# Mutating an antibody against a DUF4160 protein

The target is a DUF4160 domain-containing protein from Butyrivibrio proteoclasticus. Its site is an acidic helix bordered by strands and loops.

Target: MPSFPNLLGFKIFIWSNEGCPLEPAHIHVTDNIPSKNATKFWILSNGKVELASNGSHLSEKDLSRLKRALEDYTDVYVAKWEAYHNVKATFHDKMN

Starting antibody Fv: VH: QVQLVESGGGLVKPGGSLRLSCVSSGFTLNIPVISWVRQAPGGGLEWVANIDGEPGTTYYVDSVKGRFTSSRDNTKNSLFLQLNSLRAEDTGIYYCTRLGFFTANWGQGTLVTVSS VL: DVVLTQSPLSLPVILGQPASISCRSSQSLVNSFGYNLLNWFQQRPGQSPRRLIYKASNRASGVPERFSGSGSGTDFTLEISRVEAEDVGIYYCMQNVQDPWTFGQGTKVEIK

This is the structural model for those sequences.
Amino acid sequence: MPSFPNLLGFKIFIWSNEGCPLEPAHIHVTDNIPSKNATKFWILSNGKVELASNGSHLSEKDLSRLKRALEDYTDVYVAKWEAYHNVKATFHDKMN
Amino acid sequence: QVQLVESGGGLVKPGGSLRLSCVSSGFTLNIPVISWVRQAPGGGLEWVANIDGEPGTTYYVDSVKGRFTSSRDNTKNSLFLQLNSLRAEDTGIYYCTRLGFFTANWGQGTLVTVSS
Amino acid sequence: DVVLTQSPLSLPVILGQPASISCRSSQSLVNSFGYNLLNWFQQRPGQSPRRLIYKASNRASGVPERFSGSGSGTDFTLEISRVEAEDVGIYYCMQNVQDPWTFGQGTKVEIK
């Protein structure tokens, strides 16, 4: 489970389901213990992010701050995501 | 708005030393790979170094290996490139750059002149 | 080292007309994931370079739609569909598939 430097006090990490079709590039965020159900952001083909789910129950304020902060580093996150899964990324906004 | 600002260039004699600085606003310098790129007078661009942010690997082009070294001051969000044993062919504008998958940022450059 | 050869090195253009720049690589620029890691940069007079195209054909954020990139493997092209006065400058192709990263010689674009 790759992880990255914290942003705004939150843990940033990659989680994946083994044996399932690989999802588009995404990143998880939590203020607690990392899990597969932590707050999830899709990484879009232009380097922006889009909230997929809020399993860590972060406030609207924190989600907005995280979105802007994460977008500064999406190239780092995608590079590690591709290396970890050993596959070319697909992006939520370019599905099909 | 993301900015990269270089400083520390100047005139130095062959064999001398300079320390270049790169400061970022808008992102933390030690997360992405940061590159130094130089441009000789009237010439093209030459990649000089890639500096990994976290405890990573720094790569230098062979012509500067052993003479140039990087360091950081995370409290000032600053990256430094120490230029030692400078030669006339090291003369040029030195850019601090971030050349990532989605993001490309260049500073304005700092001029290094190596002349007797 | 990967050698990138640009053609032409000097390109006088007419406002409103198309322009095209070629970049040929001495070896394939395809990485292990199947990406063509070829970038195009523009350097306007007196300015720092800015990236126009990454991964051969993807326009960088804020780059006008009149710029497009194409090609794969060893042969790549930058096209400007309708040249504007602000497009004057030097254009470089650049590979980041292997160290050392390398640039083409540059193509100087001038309005005729």
């Amino acid at each position: 489970m790759p992880s990255f430097p914290n942003l705004l006090g939150f843990k940033i990490f990659i989680w994946s389901n083994e044996g399932c079709p690989l999802e588009p590039a995404h990143i998880h965020v939590t203020d607690n213990i990392p899990s597969k159900n932590a707050t999830k952001f899709w990484i879009l083909s232009n380097g922006k992010v889009e909230l997929a789910s809020n399993g860590s129950h972060l406030s609207e304020k924190d989600l907005s701050r995280l979105k802007r902060a994460l977008e500064d580093y999406t190239d780092v996150y995608v590079a590690k995501w591709e290396a970890y899964h050993n596959v070319k990324a697909t992006f939520h906004d370019k599905m099909n | 708005q993301v900015q990269l600002v270089e400083s520390g260039g100047g005139l130095v004699k062959p064999g001398g030393s300079l320390r270049l600085s790169c400061v970022s606003s808008g992102f933390t310098l030690n997360i992405p790979v940061i590159s130094w790129v130089r441009q000789a007078p009237g010439g093209g661009l030459e990649w000089v170094a890639n500096i990994d942010g976290e405890p990573g690997t720094t790569y230098y082009v062979d012509s500067v290996k052993g003479r140039f070294t990087s360091s950081r001051d995370n409290t000032k969000n600053s990256l430094f490139l120490q230029l030692n044993s400078l030669r006339a062919e090291d003369t040029g504008i030195y850019y601090c750059t971030r050349l990532g998958f989605f993001t490309a940022n260049w500073g304005q450059g700092t001029l290094v002149t190596v002349s007797s | 080292d990967v050698v990138l050869t640009q053609s032409p090195l000097s390109l006088p253009v007419i406002l409103g007309q198309p322009a095209s720049i070629s970049c040929r690589s001495s070896q394939s620029l395809v990485n292990s994931f199947g990406y063509n890691l070829l970038n195009w940069f523009q350097q306007r007079p007196g300015q720092s370079p800015r990236r126009l195209i990454y991964k051969a054909s993807n326009r960088a954020s804020g780059v006008p739609e009149r710029f497009s990139g194409s090609g794969s493997g060893t042969d790549f092209t930058l096209e400007i569909s309708r040249v504007e006065a602000e497009d004057v400058g030097i254009y470089y192709c650049m590979q980041n598939v292997q160290d050392p990263w390398t640039f083409g010689q540059g193509t100087k674009v001038e309005i005729k």

Binder residues are labelled heavy or light and numbered sequentially along each chain; unlabelled residues are the target's. The heavy chain covers the helix around Y73 and D75, while the light chain meets E82 and the following loop. Every structure and outcome here is computed, with no binding measurement behind it.

## Design 1: light Y35→R

Light Y35 hydrogen-bonds to E82 and rests against K88. What happens with arginine?

Result: The design scores far below the start, with no reliable pose. Arginine could pair with E82, but K88 may repel it.

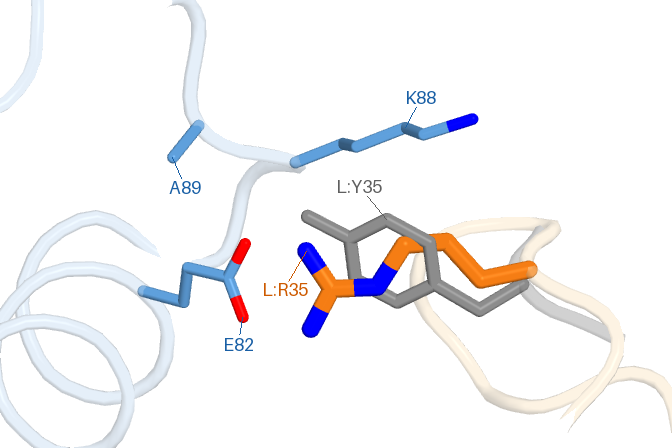
Light Y35→R overlaid on the earlier pose near E82 and K88, with the old side chain gray, the new orange and target residues blue. Throughout, dashed lines are the polar contacts of just the one model drawn; some don't hold up in repeat predictions, and the text doesn't count them.

## Design 2: heavy P32→L, heavy R98→F, light Y35→F

Heavy P32 grazes V76, heavy R98 bonds to D75 and the D72 backbone, and light Y35 bonds to E82. How do nonpolar replacements fare?

Result: They come out behind in the prediction, and the pose is uncertain. Removing polar partners for D75 and E82 is a plausible cause.

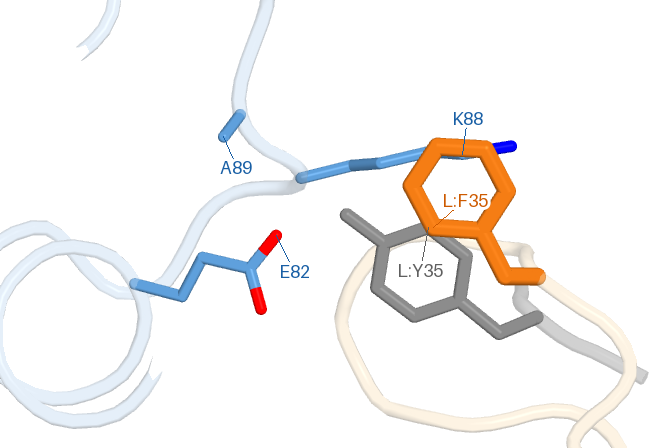
Light Y35→F overlaid on the earlier pose near E82 and K88.

## Design 3: heavy I31→L, heavy F101→Y, light F33→L

Heavy I31 touches P5, Y73 and V76; heavy F101 touches D75 and V78; light F33 touches E82, N86 and V87. What do these conservative mutations do?

Result: The design far outperforms the start in silico and is carried forward. Both leucines keep their predecessors' partners. Heavy Y101 reaches F91 and hydrogen-bonds to E82, while heavy F102 and heavy T103 gain hydrogen bonds to D75. The added hydroxyl plausibly suits the acidic helix, though its contribution is not isolated.

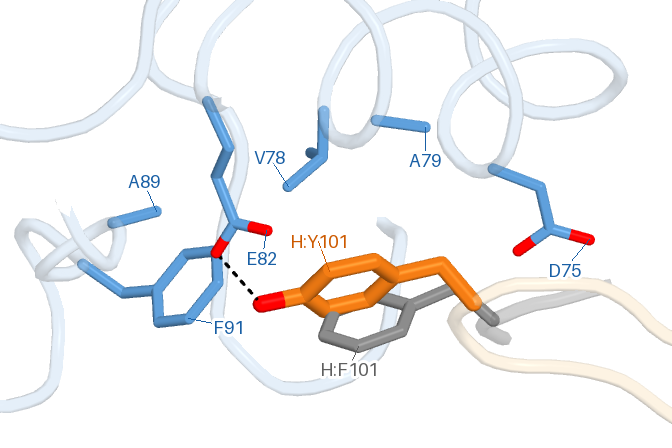
Heavy F101→Y beside D75, V78, E82 and F91.

## Design 4: heavy P32→F

Heavy P32 only brushes V76. What does an aromatic ring change?

Result: The mutation is predicted to stabilize the complex and joins the best design so far. Heavy F32 lies against Y73 and V76, probably burying more nonpolar surface. Heavy T28 also packs against Y73, and the heavy Y101 backbone bonds to D75.

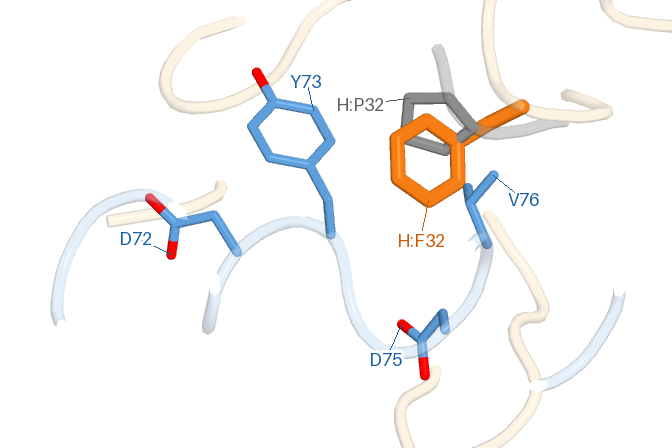
Heavy P32→F beside Y73 and V76.

## Design 5: heavy F27→L, heavy R98→N, light L33→V

Heavy F27 now grazes Y73, heavy R98 forms a salt bridge with D75, and light L33 contacts E82, N86 and V87. What if all three shrink?

Result: This scores far below design 4. Heavy L27 meets D72, heavy N98 loses steady contact, and light V33 retains only V87. The lost salt bridge and packing probably outweigh a new bond from light Y35 to the A89 backbone.

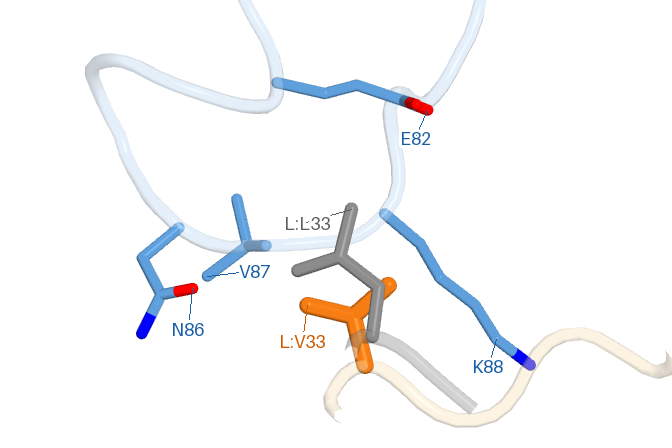
Light L33→V beside E82, N86 and V87.

## Design 6: heavy T28→V

Heavy T28 hydrogen-bonds to Y73 through both backbone and side chain. Does its hydroxyl matter?

Result: Valine is predicted to be tolerated, scoring about level, and is not kept. Packing and the backbone bond persist, suggesting the hydroxyl is dispensable.

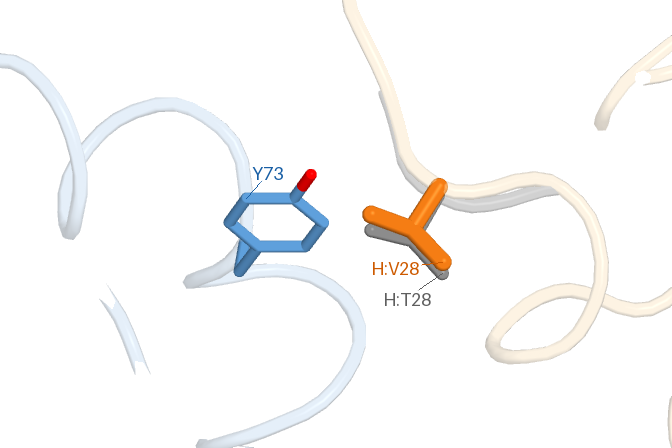
Heavy T28→V beside Y73.

## Design 7: heavy F27→E, heavy T28→I, heavy G100→K

Heavy F27 skims Y73, heavy T28 bonds to it, and heavy G100 skims D75. How are two charges and an isoleucine received?

Result: The combination is predicted to be strongly damaging. Heavy E27 sits near the like-charged D72, and heavy I28 scarcely reaches Y73. Heavy K100 touches D75, which loses its salt bridge to heavy R98 and its bond to the heavy T103 backbone. Repulsion and crowding may both contribute.

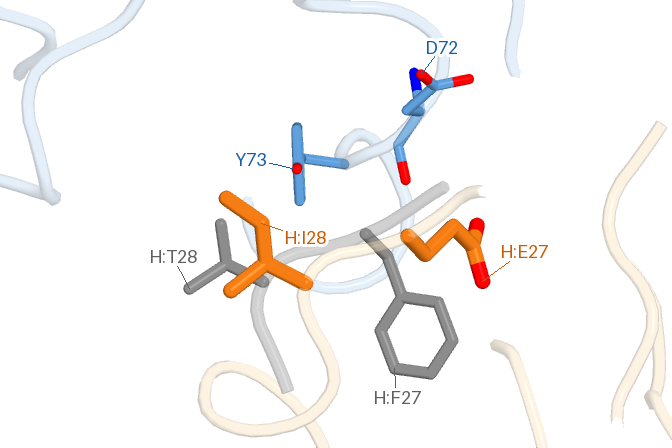
Heavy T28→I and heavy F27→E beside D72 and Y73.

## Design 8: heavy V33→Y, heavy Y101→F, heavy T103→S

Heavy V33 has no lasting contact, heavy Y101 bonds to D75 and E82, and heavy T103 bonds to D75. What follows from changing them together?

Result: The design underperforms in silico. Heavy Y33 finds no steady partner, heavy F101 loses its hydrogen bonds, and heavy S103 keeps only the side-chain bond. A thinner polar network is the likely cost.

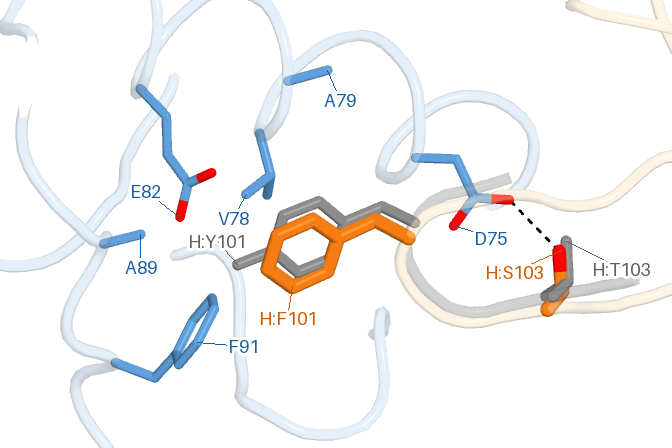
Heavy Y101→F and heavy T103→S beside D75 and E82.

## Design 9: heavy F27→L, heavy F32→Y, heavy Y101→F

Heavy F27 grazes Y73, heavy F32 covers Y73 and V76, and heavy Y101 links D75 and E82. What if one ring goes and a hydroxyl changes places?

Result: The design comes out far behind in the prediction, without a dependable pose. Phenylalanine cannot supply the E82 hydrogen bond, which may be part of the reason.

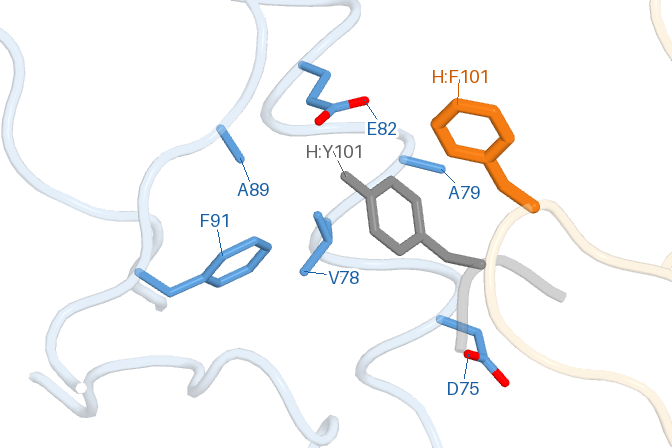
Heavy Y101→F overlaid on the earlier pose near D75 and E82.

## Design 10: heavy F27→Y, light L33→F, light Y35→G

Heavy F27 brushes Y73, light L33 meets E82, N86 and V87, and light Y35 spans E82 and K88. How does redistributing bulk play out?

Result: It scores far below the best design so far. Heavy Y27 and light G35 lack steady contacts, and light F33 trades V87 for A83. Light Y54 gains a bond to S45, but heavy T28 loses those to Y73. Stripping away the light Y35 ring probably contributes.

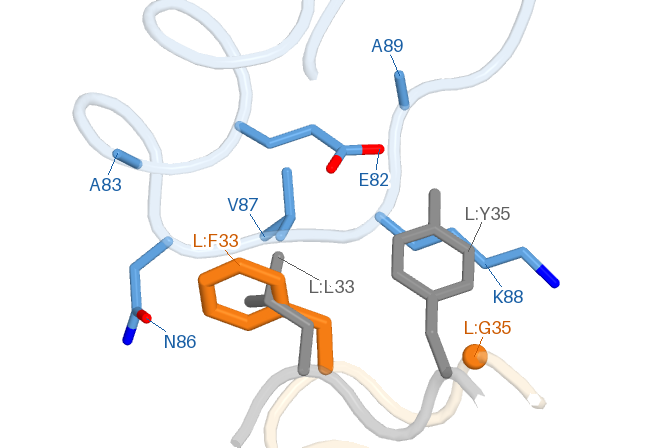
Light L33→F and light Y35→G beside E82, N86 and K88.

## Design 11: heavy F27→W, heavy T103→H, light Y35→Q

Heavy F27 skims Y73, while heavy T103 bonds to D75 and light Y35 to E82. What comes of a larger ring and different polar groups?

Result: The mutations are predicted to destabilize the complex severely. No trustworthy pose emerges, so histidine crowding D75 is only a guess.

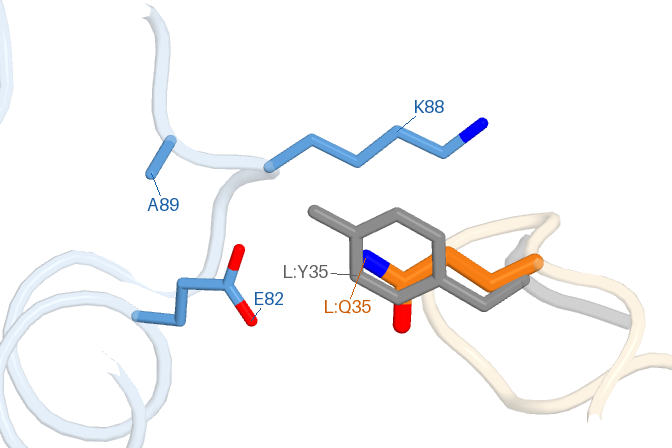
Light Y35→Q overlaid on the earlier pose near E82 and K88.

## Design 12: heavy T28→L, heavy F32→Y, light Y35→V

Heavy T28 and heavy F32 share Y73, and light Y35 contacts E82 and K88. Where does this trio land?

Result: It scores below design 4. Heavy L28 reaches P5 but loses the Y73 hydrogen bonds, heavy Y32 keeps only V76, and light V35 only K88. Looser contact with Y73 and E82 may explain it.

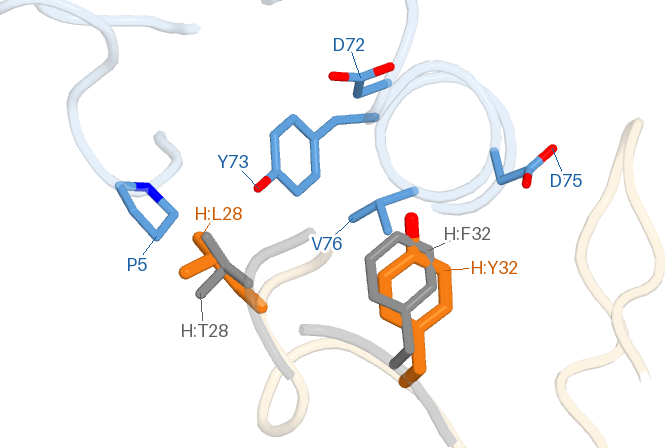
Heavy F32→Y and heavy T28→L beside P5, Y73 and V76.

## Design 13: light V97→K

Light V97 makes no lasting target contact. Does a charge here register?

Result: The prediction is essentially unchanged, and valine stays. Lysine also finds no partner, presumably lying too far away.

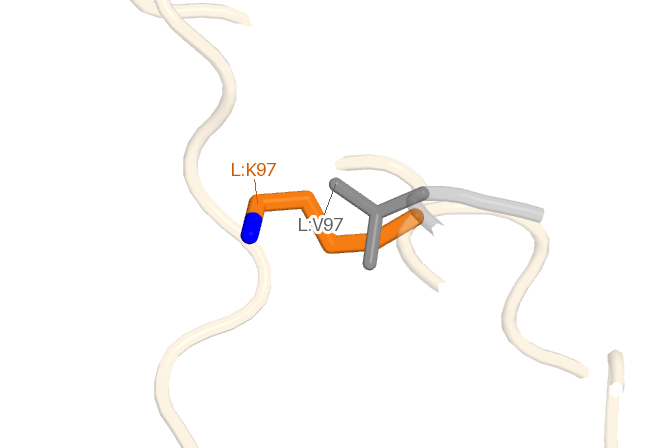
Light V97→K, with no target residue close enough to draw.

## Design 14: heavy G100→W

Heavy G100 lightly touches D75. What does tryptophan do here?

Result: It underperforms badly in silico, leaving the pose unresolved. The loop may need glycine's small size or flexibility to fit around D75.

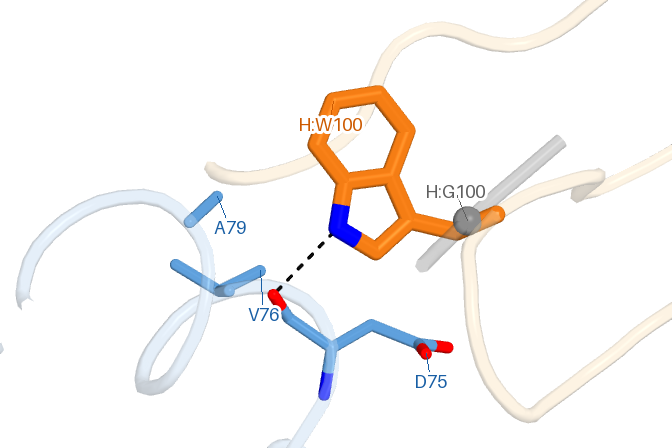
Heavy G100→W overlaid on the earlier pose near D75, V76 and A79.

## Design 15: heavy T28→I, light Y35→H, light D99→N

Heavy T28 bonds to Y73, light Y35 engages E82 and K88, and light D99 has no steady partner. How does this combination compare?

Result: It comes out ahead of design 4 in the prediction and is kept. Heavy I28 retains the Y73 backbone bond and adds packing against P5. Light H35 preserves tyrosine's contacts, probably because it too is a ring that can donate a hydrogen bond. Light N99 stays out of contact, though shedding negative charge may suit an acidic site. The individual contributions cannot be separated.

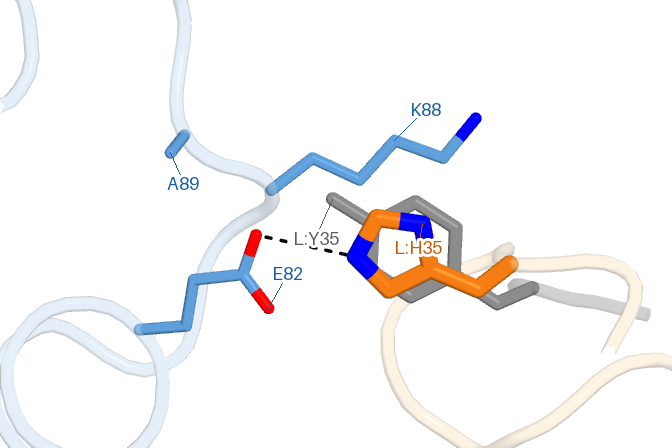
Light Y35→H beside E82 and K88.

## What the target favors

Design 15 is the best overall, combining the mutations of designs 3, 4 and 15. It scores far above the start, with a confidently predicted interface.

Final design: VH: QVQLVESGGGLVKPGGSLRLSCVSSGFILNLFVISWVRQAPGGGLEWVANIDGEPGTTYYVDSVKGRFTSSRDNTKNSLFLQLNSLRAEDTGIYYCTRLGYFTANWGQGTLVTVSS VL: DVVLTQSPLSLPVILGQPASISCRSSQSLVNSLGHNLLNWFQQRPGQSPRRLIYKASNRASGVPERFSGSGSGTDFTLEISRVEAEDVGIYYCMQNVQNPWTFGQGTKVEIK

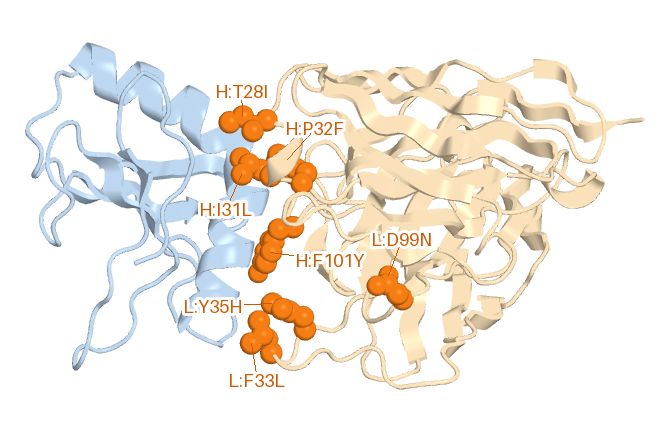
The final complex, with the target pale blue, the binder pale orange and side chains that differ from the start as orange spheres.

The predictions favor surrounding D75 with a salt bridge from heavy R98 and hydrogen bonds from heavy residues 101 to 103. Within that loop, heavy Y101 offers E82 a hydroxyl, and heavy F102, never mutated, packs broadly around V78 and F91. The patch of P5, Y73 and V76 suits aliphatic side chains at heavy 28 and 31 and phenylalanine at heavy 32. Near E82, the preference is for leucine at light 33 and a hydrogen-bonding ring at light 35.

They disfavor bulk at heavy 100 and arginine at light 35. Less certainly, since these mutations came in groups, they argue against placing an acid beside D72 or removing the polar partners of D75 and E82.